Biochemist: The target is an LSM domain-containing protein, with this sequence: MQLKEYWGKKVFLESKNGKIFRGKVSDYVYPEDNENGKESIIIDAVGYEFPYEFYENDIKKIEIIN

The starting binder is a nanobody of 117 residues: QLQLVESGGGLVQAGGSMRLSCAASGSITGNNMGWHRQAPGKQRELVAAISDRGTRYDDSVKGRFTISRDNTKNTVYLQMNSLKVEDTAVYYCARYRLGPGGASYYWGQGTQVTVSS

Predicted structure:
């Protein structure tokens, strides 16, 4: 999947460890800006005090919602 | 590549004030930023954290320290008031990330704060 397409969208995300995050993708982090060389997205999810970061390998399911 | 450079440390008397700055080489908008400190012989500990949604403080500094940021300057600040000798430490700026499996950190090189009685 290409995480950059979610930048700026509202999403539903299920992590591989079963946690649910619903909110806006507030940022996209390019591979060269991450220590592991992989892209990531930042989500401002309802019910969480701080934004969370997700790599492709953290994601079981992600959908754009309205 | 994001780089973090701390400044503003030095020697201060107990009861005094000091402001630390952390300049980032790129945008900090949307990022979780924080200050940690490490006293001699102790583990590095969280002092304060800031995101777009709020701030968080260690209990030992609440009411005395204030974390803030200026996204237009890509800079995070730590205002330290009513300093105590036990605040003596190397202070590290960090960008931290909360993932489903826990937190991870990118650290600056640190700035020394020494509080004398």

Where do they meet?

Structural biologist: All the structures and outcomes here are computed predictions, with no experimental test behind them. Numbering runs sequentially along each chain, without an antibody scheme. The nanobody's CDR1, CDR2 and CDR3 loops gather around a target loop bearing Phe50 and Pro51. CDR3 continues along the target strand from Tyr52 to Phe54 and reaches Asn17 and Lys19. Acidic target residues, including Glu32, Glu35 and Asp44, border the site.

Biochemist: What does mutating the binder's asparagine 32 to tyrosine do?

Structural biologist: It scores below the start. In CDR1, Asn32 rests against the target's Phe50 and hydrogen-bonds to the Pro51 backbone. The tyrosine candidate cannot be placed reliably, so I can only infer that the ring is a poor substitute for a compact amide.

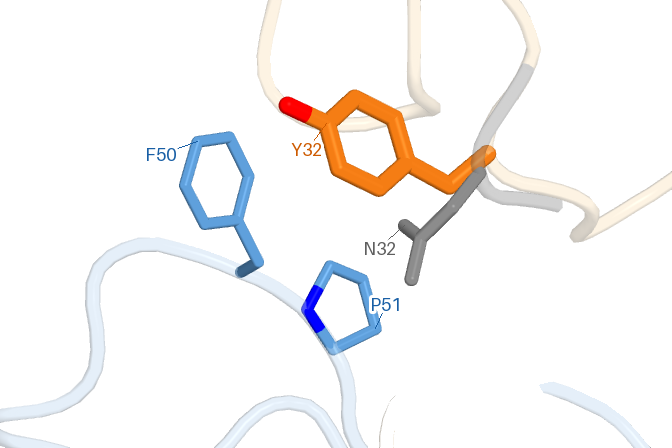
Asparagine 32 (gray) to tyrosine (orange), with the target's Phe50 and Pro51 in blue. These views use one predicted model apiece and draw its polar contacts as dashes; the text counts only contacts that most of the models share.

Biochemist: And serine 51 to leucine, in CDR2?

Structural biologist: That ranks worse than the start. Ser51 lies against the target's Phe50 and Pro51, where a larger side chain may not fit, though the leucine candidate has no dependable pose to confirm it.

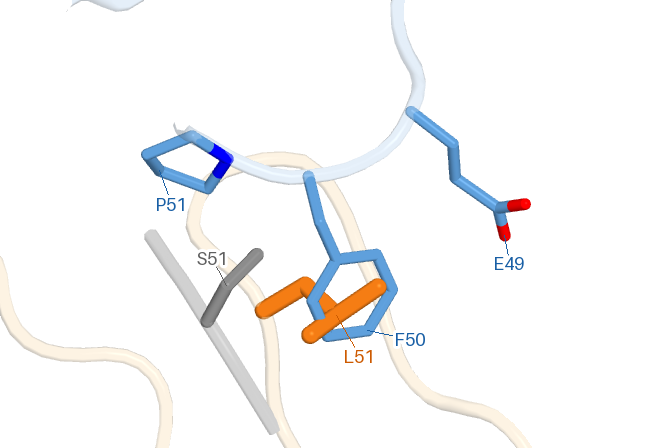
Serine 51 to leucine, laid onto the earlier design's pose, beside target Glu49, Phe50 and Pro51.

Biochemist: What about arginine 53 to glycine?

Structural biologist: The calculation disfavors it. This CDR2 arginine hydrogen-bonds to the target backbone at Ala45 and Tyr48 and leans on Glu49. The binding geometry becomes uncertain with glycine, which removes the side chain and may loosen the loop.

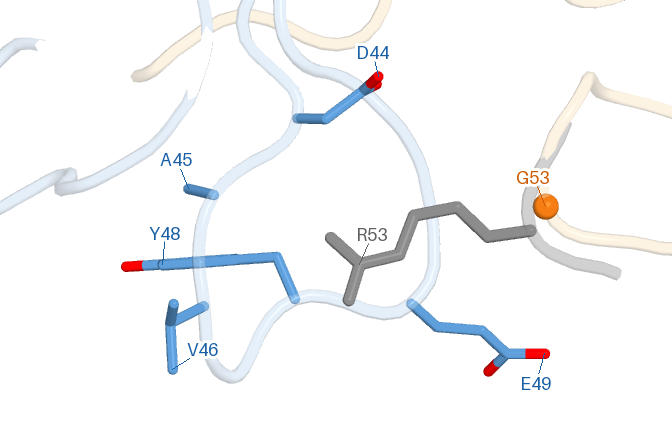
Arginine 53 to glycine, with target Asp44, Ala45, Val46, Tyr48 and Glu49.

Biochemist: In CDR3, how does arginine 97 to valine fare?

Structural biologist: It scores below the start. Arg97 lies against the target's Glu53, forms a salt bridge with it and hydrogen-bonds to Asn34. No trustworthy pose emerges for valine, which presumably lacks the reach and charge this acidic surface suits.

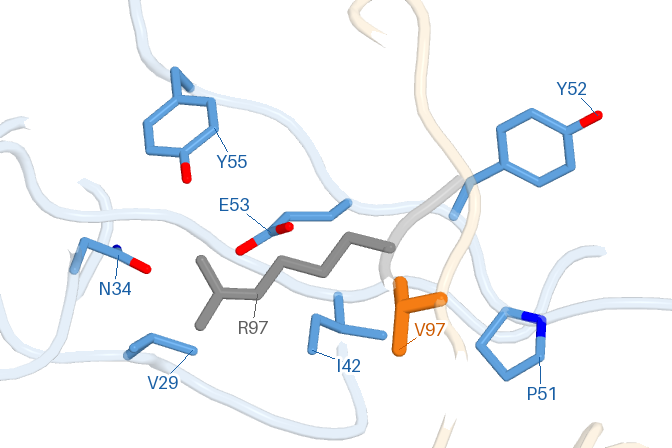
Arginine 97 to valine, with target residues including Asn34, Glu53 and Tyr55.

Biochemist: What happens with serine 51 to isoleucine?

Structural biologist: It is computed to be unfavorable, so the start remains the working design. As with leucine, the placement is unresolved, which suggests little room for bulk beside the target's Phe50 and Pro51.

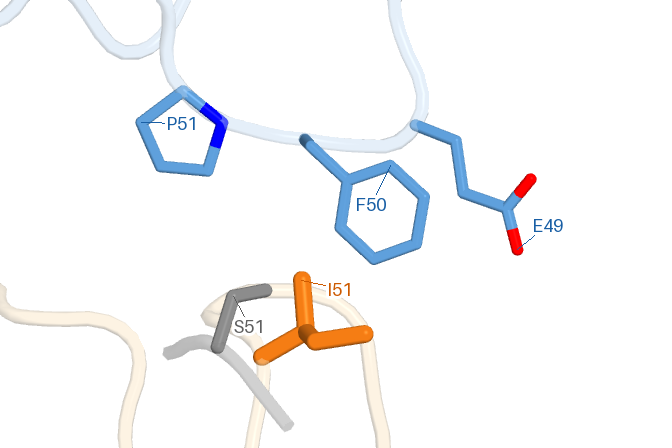
Serine 51 to isoleucine, near target Glu49, Phe50 and Pro51.

Biochemist: And asparagine 31 to leucine, in CDR1?

Structural biologist: It ranks far better and becomes the working design. Asn31 only grazes the target's Asp27, whereas Leu31 brushes Val29 and Ile42, nonpolar neighbors that plausibly suit it. Such light contact hardly explains so large a gain, and changes elsewhere may contribute. The binder's Arg95 gains a salt bridge to target Glu53, and its Gln1 gains a backbone hydrogen bond to Glu32 and contact with Glu35. Meanwhile, binder Asn32 and Arg53 lose their packing against Phe50 and Glu49, respectively.

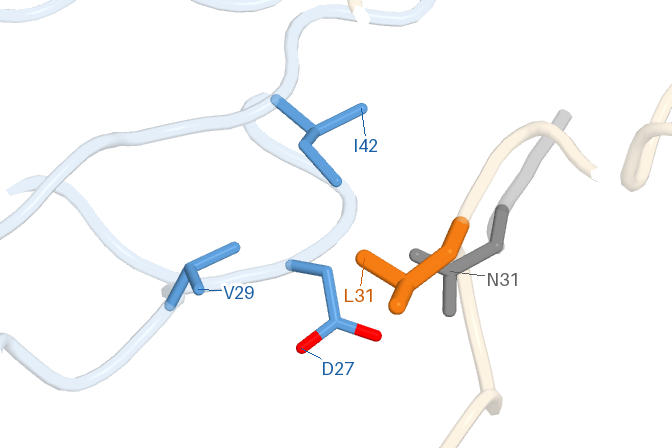
Asparagine 31 to leucine, with target Asp27, Val29 and Ile42.

Biochemist: Next door, what does glycine 30 to histidine do?

Structural biologist: The modelled interface deteriorates. Gly30 skims the target's Asp27 and Ile42, and histidine settles against Asp27. The added contact does not explain the decline; perhaps CDR1 needs glycine's backbone freedom.

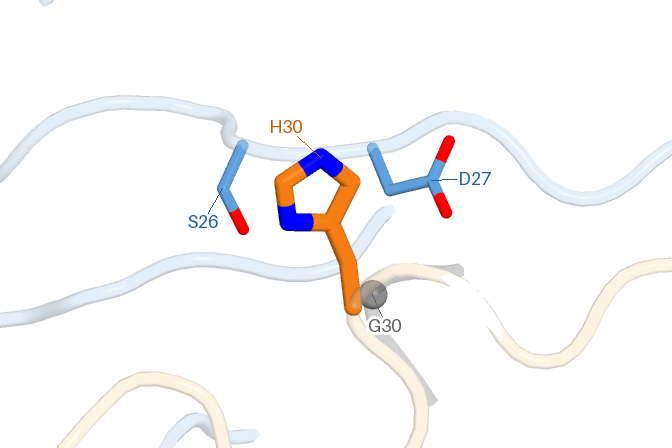
Glycine 30 to histidine, beside target Ser26 and Asp27.

Biochemist: And glycine 30 to lysine?

Structural biologist: It also ranks worse than the working design. Lysine meets the target's Asp27, while binder Arg53 gains contact with Pro51 and binder Arg95 a salt bridge to Glu35. That looks attractive, so the result again hints at a preference for glycine itself.

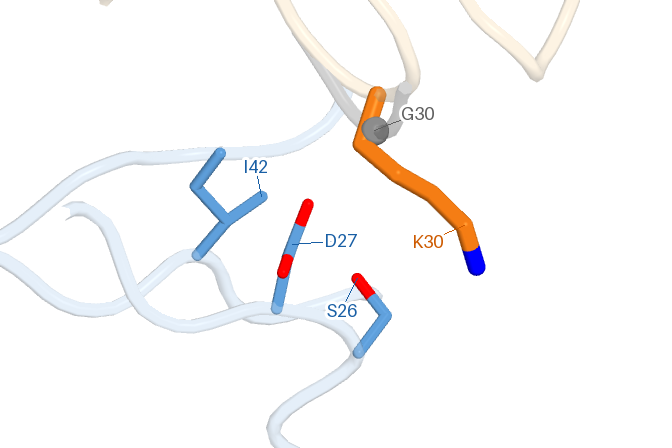
Glycine 30 to lysine, with target Ser26, Asp27 and Ile42.

Biochemist: How about asparagine 32 to serine?

Structural biologist: That scores far below the working design. Asn32 still hydrogen-bonds to the target's Pro51 backbone, and serine may be too short to do so, although this candidate yields no reliable structure to inspect.

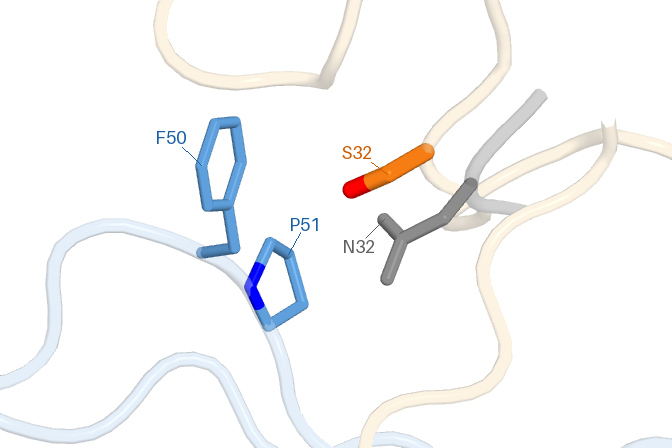
Asparagine 32 to serine, near target Phe50 and Pro51.

Biochemist: What does leucine 98 to methionine give?

Structural biologist: It is strongly disfavored by the calculation. In CDR3, Leu98 sits against the target's Phe50 and Tyr52 and shares a backbone hydrogen bond with Glu53. Methionine keeps all of this, and binder Arg53 gains contact with Pro51, so the contacts leave the drop unexplained. Leucine's branched, less flexible shape may fit the aromatic rings better.

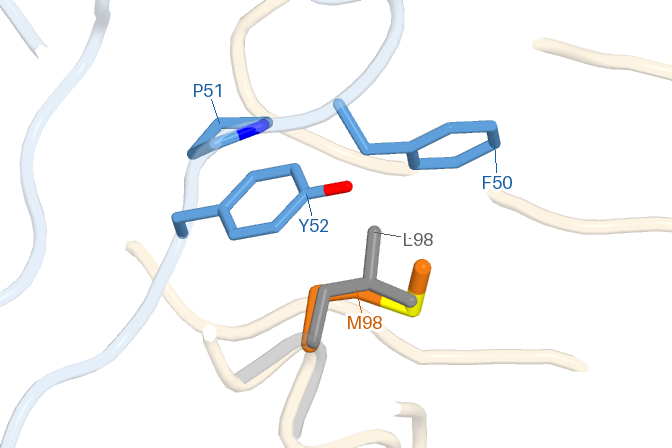
Leucine 98 to methionine, with target Phe50, Pro51 and Tyr52.

Biochemist: And arginine 97 to threonine?

Structural biologist: It ranks far worse. In the working design, Arg97 lies along the target's Glu53 and Tyr55, hydrogen-bonds to the Glu53 backbone and forms a salt bridge with Asp58. Threonine, like valine, leaves the pose in doubt, consistent with a need for a long, positive side chain.

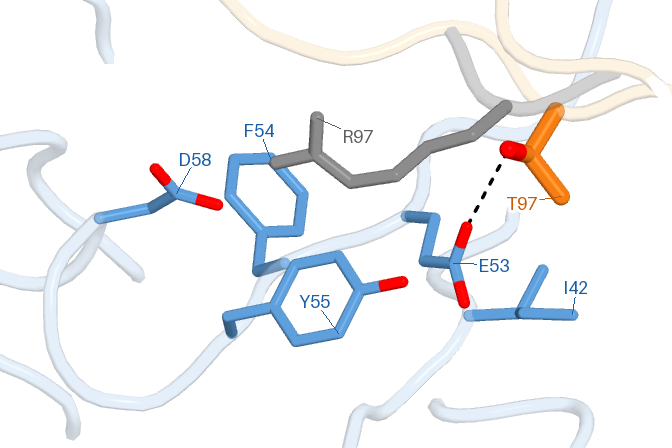
Arginine 97 to threonine, with target residues including Glu53, Tyr55 and Asp58.

Biochemist: Back in CDR2, what about glycine 54 to alanine?

Structural biologist: The modelled interface improves, and the mutation joins Leu31 in the working design. Glycine hardly reaches the target's Phe50, whereas alanine packs against it. A methyl group on that ring probably outweighs the hydrogen bond lost between binder Arg53 and the target's Ala45 backbone.

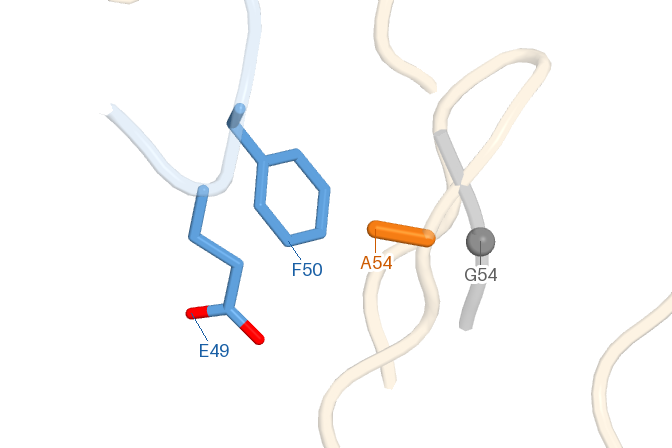
Glycine 54 to alanine, beside target Glu49 and Phe50.

Biochemist: How does serine 51 to leucine fare in this background?

Structural biologist: It scores far below the working design. Leucine keeps contact with the target's Phe50 but loses Pro51, and the binder's Ala49 and Ala54 both come away from Phe50. Binder Asp52 approaches the like-charged target Asp44, and binder Arg95 loses a hydrogen bond to Asn34. The extra bulk seems to wedge CDR2 out of position.

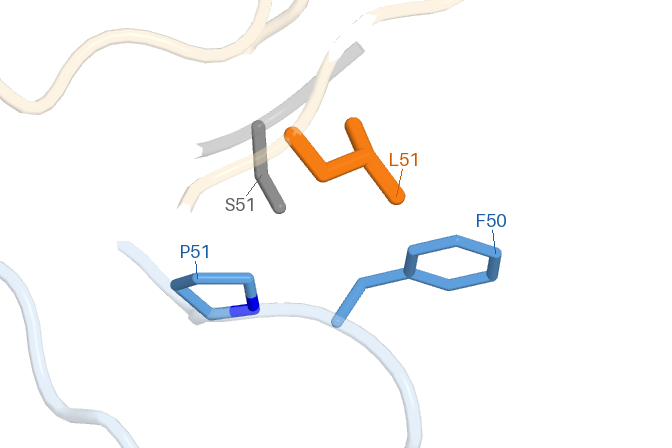
Serine 51 to leucine, with target Phe50 and Pro51.

Biochemist: What happens with tyrosine 96 to isoleucine?

Structural biologist: It is computed to be favorable and is carried forward. This CDR3 tyrosine touches the target's Phe50 in the starting design, but by now neither it nor isoleucine has a steady target contact. The binder's Asn32 gains packing against Pro51, so the benefit may be indirect, through how the loops settle together.

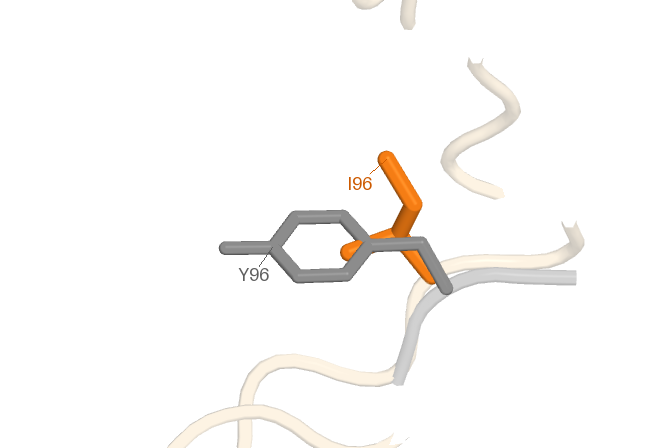
Tyrosine 96 to isoleucine, with no target residue close enough to draw.

Biochemist: And asparagine 32 to glutamate?

Structural biologist: It ranks worse. Glutamate still touches the target's Phe50 and Pro51 but loses the hydrogen bond to the Pro51 backbone, as expected for a carboxylate with no hydrogen to donate. The pose shifts: CDR1 gains contacts with target Ser26 and Asp27, binder Gln1 trades Glu32 and Glu35 for Asp33, and binder Ala49 leaves Phe50. Together with tyrosine and serine, this suggests the position needs a donor of asparagine's length.

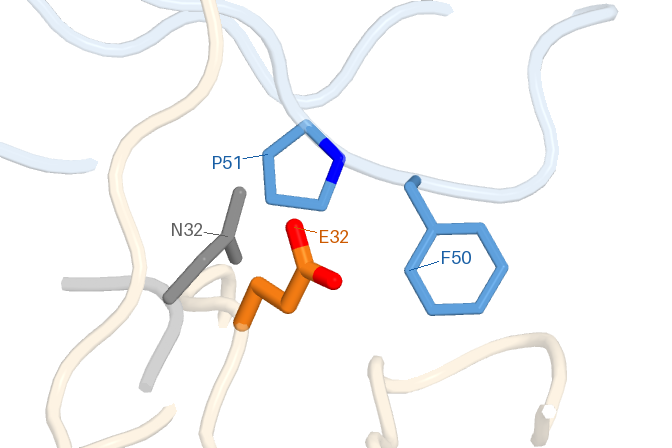
Asparagine 32 to glutamate, beside target Phe50 and Pro51.

Biochemist: What about leucine 31 to phenylalanine?

Structural biologist: It ranks about level, so Leu31 stays. The ring makes fuller contact with the target's Val29 and Ile42, without a computed gain. Nonpolar character may matter more here than size.

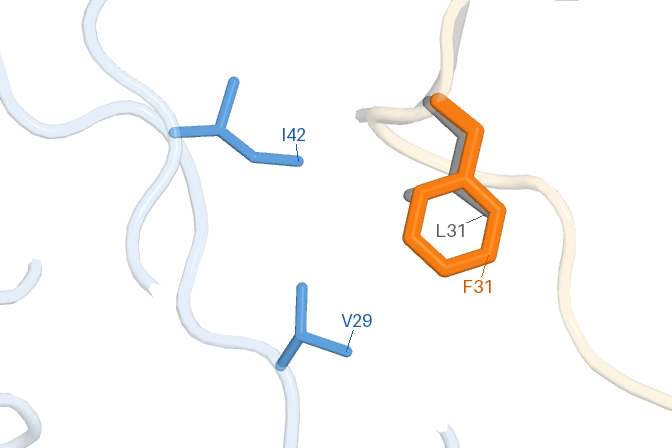
Leucine 31 to phenylalanine, with target Val29 and Ile42.

Biochemist: How does proline 100 to leucine fare?

Structural biologist: The modelled interface deteriorates sharply. In CDR3, Pro100 nestles among the target's Ser15, Phe21, Phe54 and Asp58, while its backbone hydrogen-bonds to Asn17 and Lys19. Leucine loses those bonds and the Ser15 contact. CDR2 gains contacts with target Glu49, but binder Ser51 leaves Pro51, and binder Gln1 leaves Glu32 and Glu35. Proline's rigid ring probably holds the backbone in position for bonding.

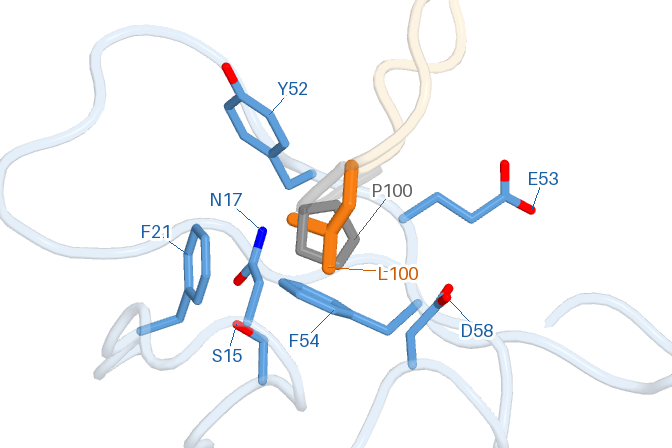
Proline 100 to leucine, with target residues including Ser15, Asn17, Phe21, Phe54 and Asp58.

Biochemist: And glycine 99 to tryptophan?

Structural biologist: The calculation disfavors it. Gly99 lightly touches the target's Tyr52 and Glu53. For all its size, tryptophan adds only a glancing contact with Asp58, while the binder's Pro100 loses its packing there. It may be disturbing its neighbor's fit.

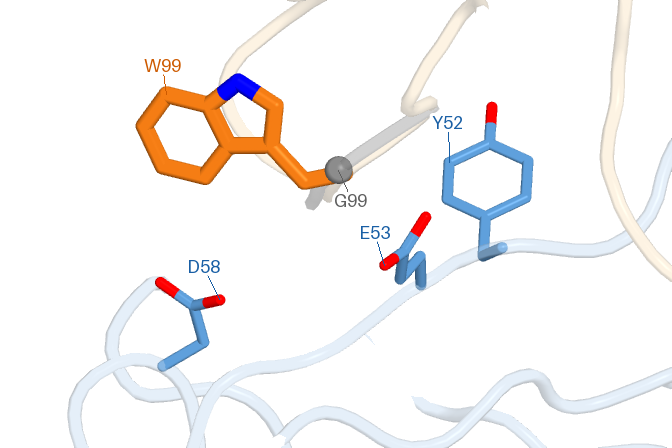
Glycine 99 to tryptophan, near target Tyr52, Glu53 and Asp58.

Biochemist: What does glycine 101 to threonine do?

Structural biologist: It scores about the same and is not kept. Either residue merely brushes the target's Asn17, suggesting some tolerance at this edge of CDR3. A new hydrogen bond from binder Gln1 to the target's Glu35 backbone brings no evident benefit.

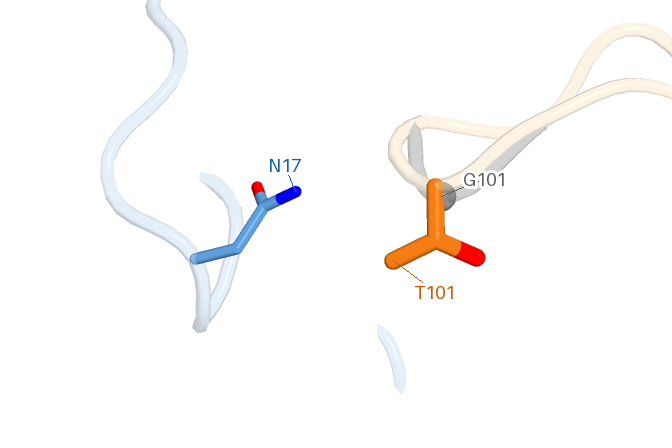
Glycine 101 to threonine, beside target Asn17.

Biochemist: Which design ranks best overall?

Structural biologist: The one combining asparagine 31 to leucine, glycine 54 to alanine and tyrosine 96 to isoleucine. It ranks far better than the start, and its interface is predicted with confidence.

Its sequence is: QLQLVESGGGLVQAGGSMRLSCAASGSITGLNMGWHRQAPGKQRELVAAISDRATRYDDSVKGRFTISRDNTKNTVYLQMNSLKVEDTAVYYCARIRLGPGGASYYWGQGTQVTVSS

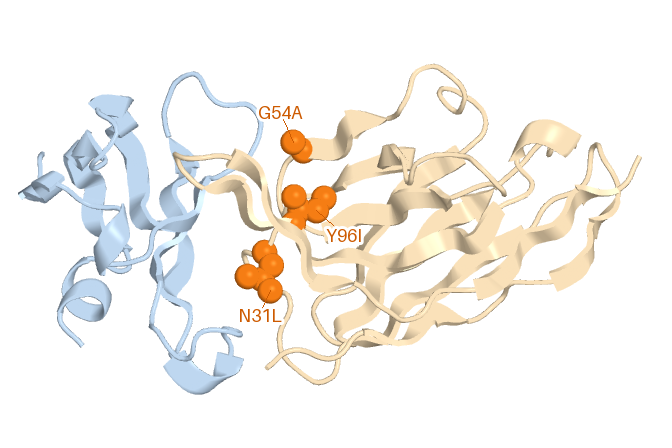
The final complex, target pale blue and binder pale orange, with side chains that differ from the start as orange spheres.

Biochemist: So what does this target want from a binder?

Structural biologist: The predictions favor a close fit around the target's Phe50 and Pro51. The binder supplies it with small side chains at Ala49, Ser51 and Ala54, larger ones at Arg56 and Leu98, and an amide at Asn32 that bonds to the target backbone. In CDR3, they favor Leu98 pairing with the target strand and Pro100 sitting against the target's Phe21 and Phe54.

Arginines complement the acidic surroundings. In the best model, binder Arg53, Arg56 and Arg95 form salt bridges with target Asp44, Glu49 and Glu53, respectively, while binder Arg97 lies along Glu53 and Tyr55. A nonpolar residue at binder position 31 and isoleucine at 96 are also favored.

On the binder, the predictions argue against adding bulk at 51, replacing Gly30 or Gly99 with large residues, shortening Arg53 or Arg97, and exchanging Asn32, Leu98 or Pro100. Extra contact alone is a poor guide, since several candidates gain some and rank no better.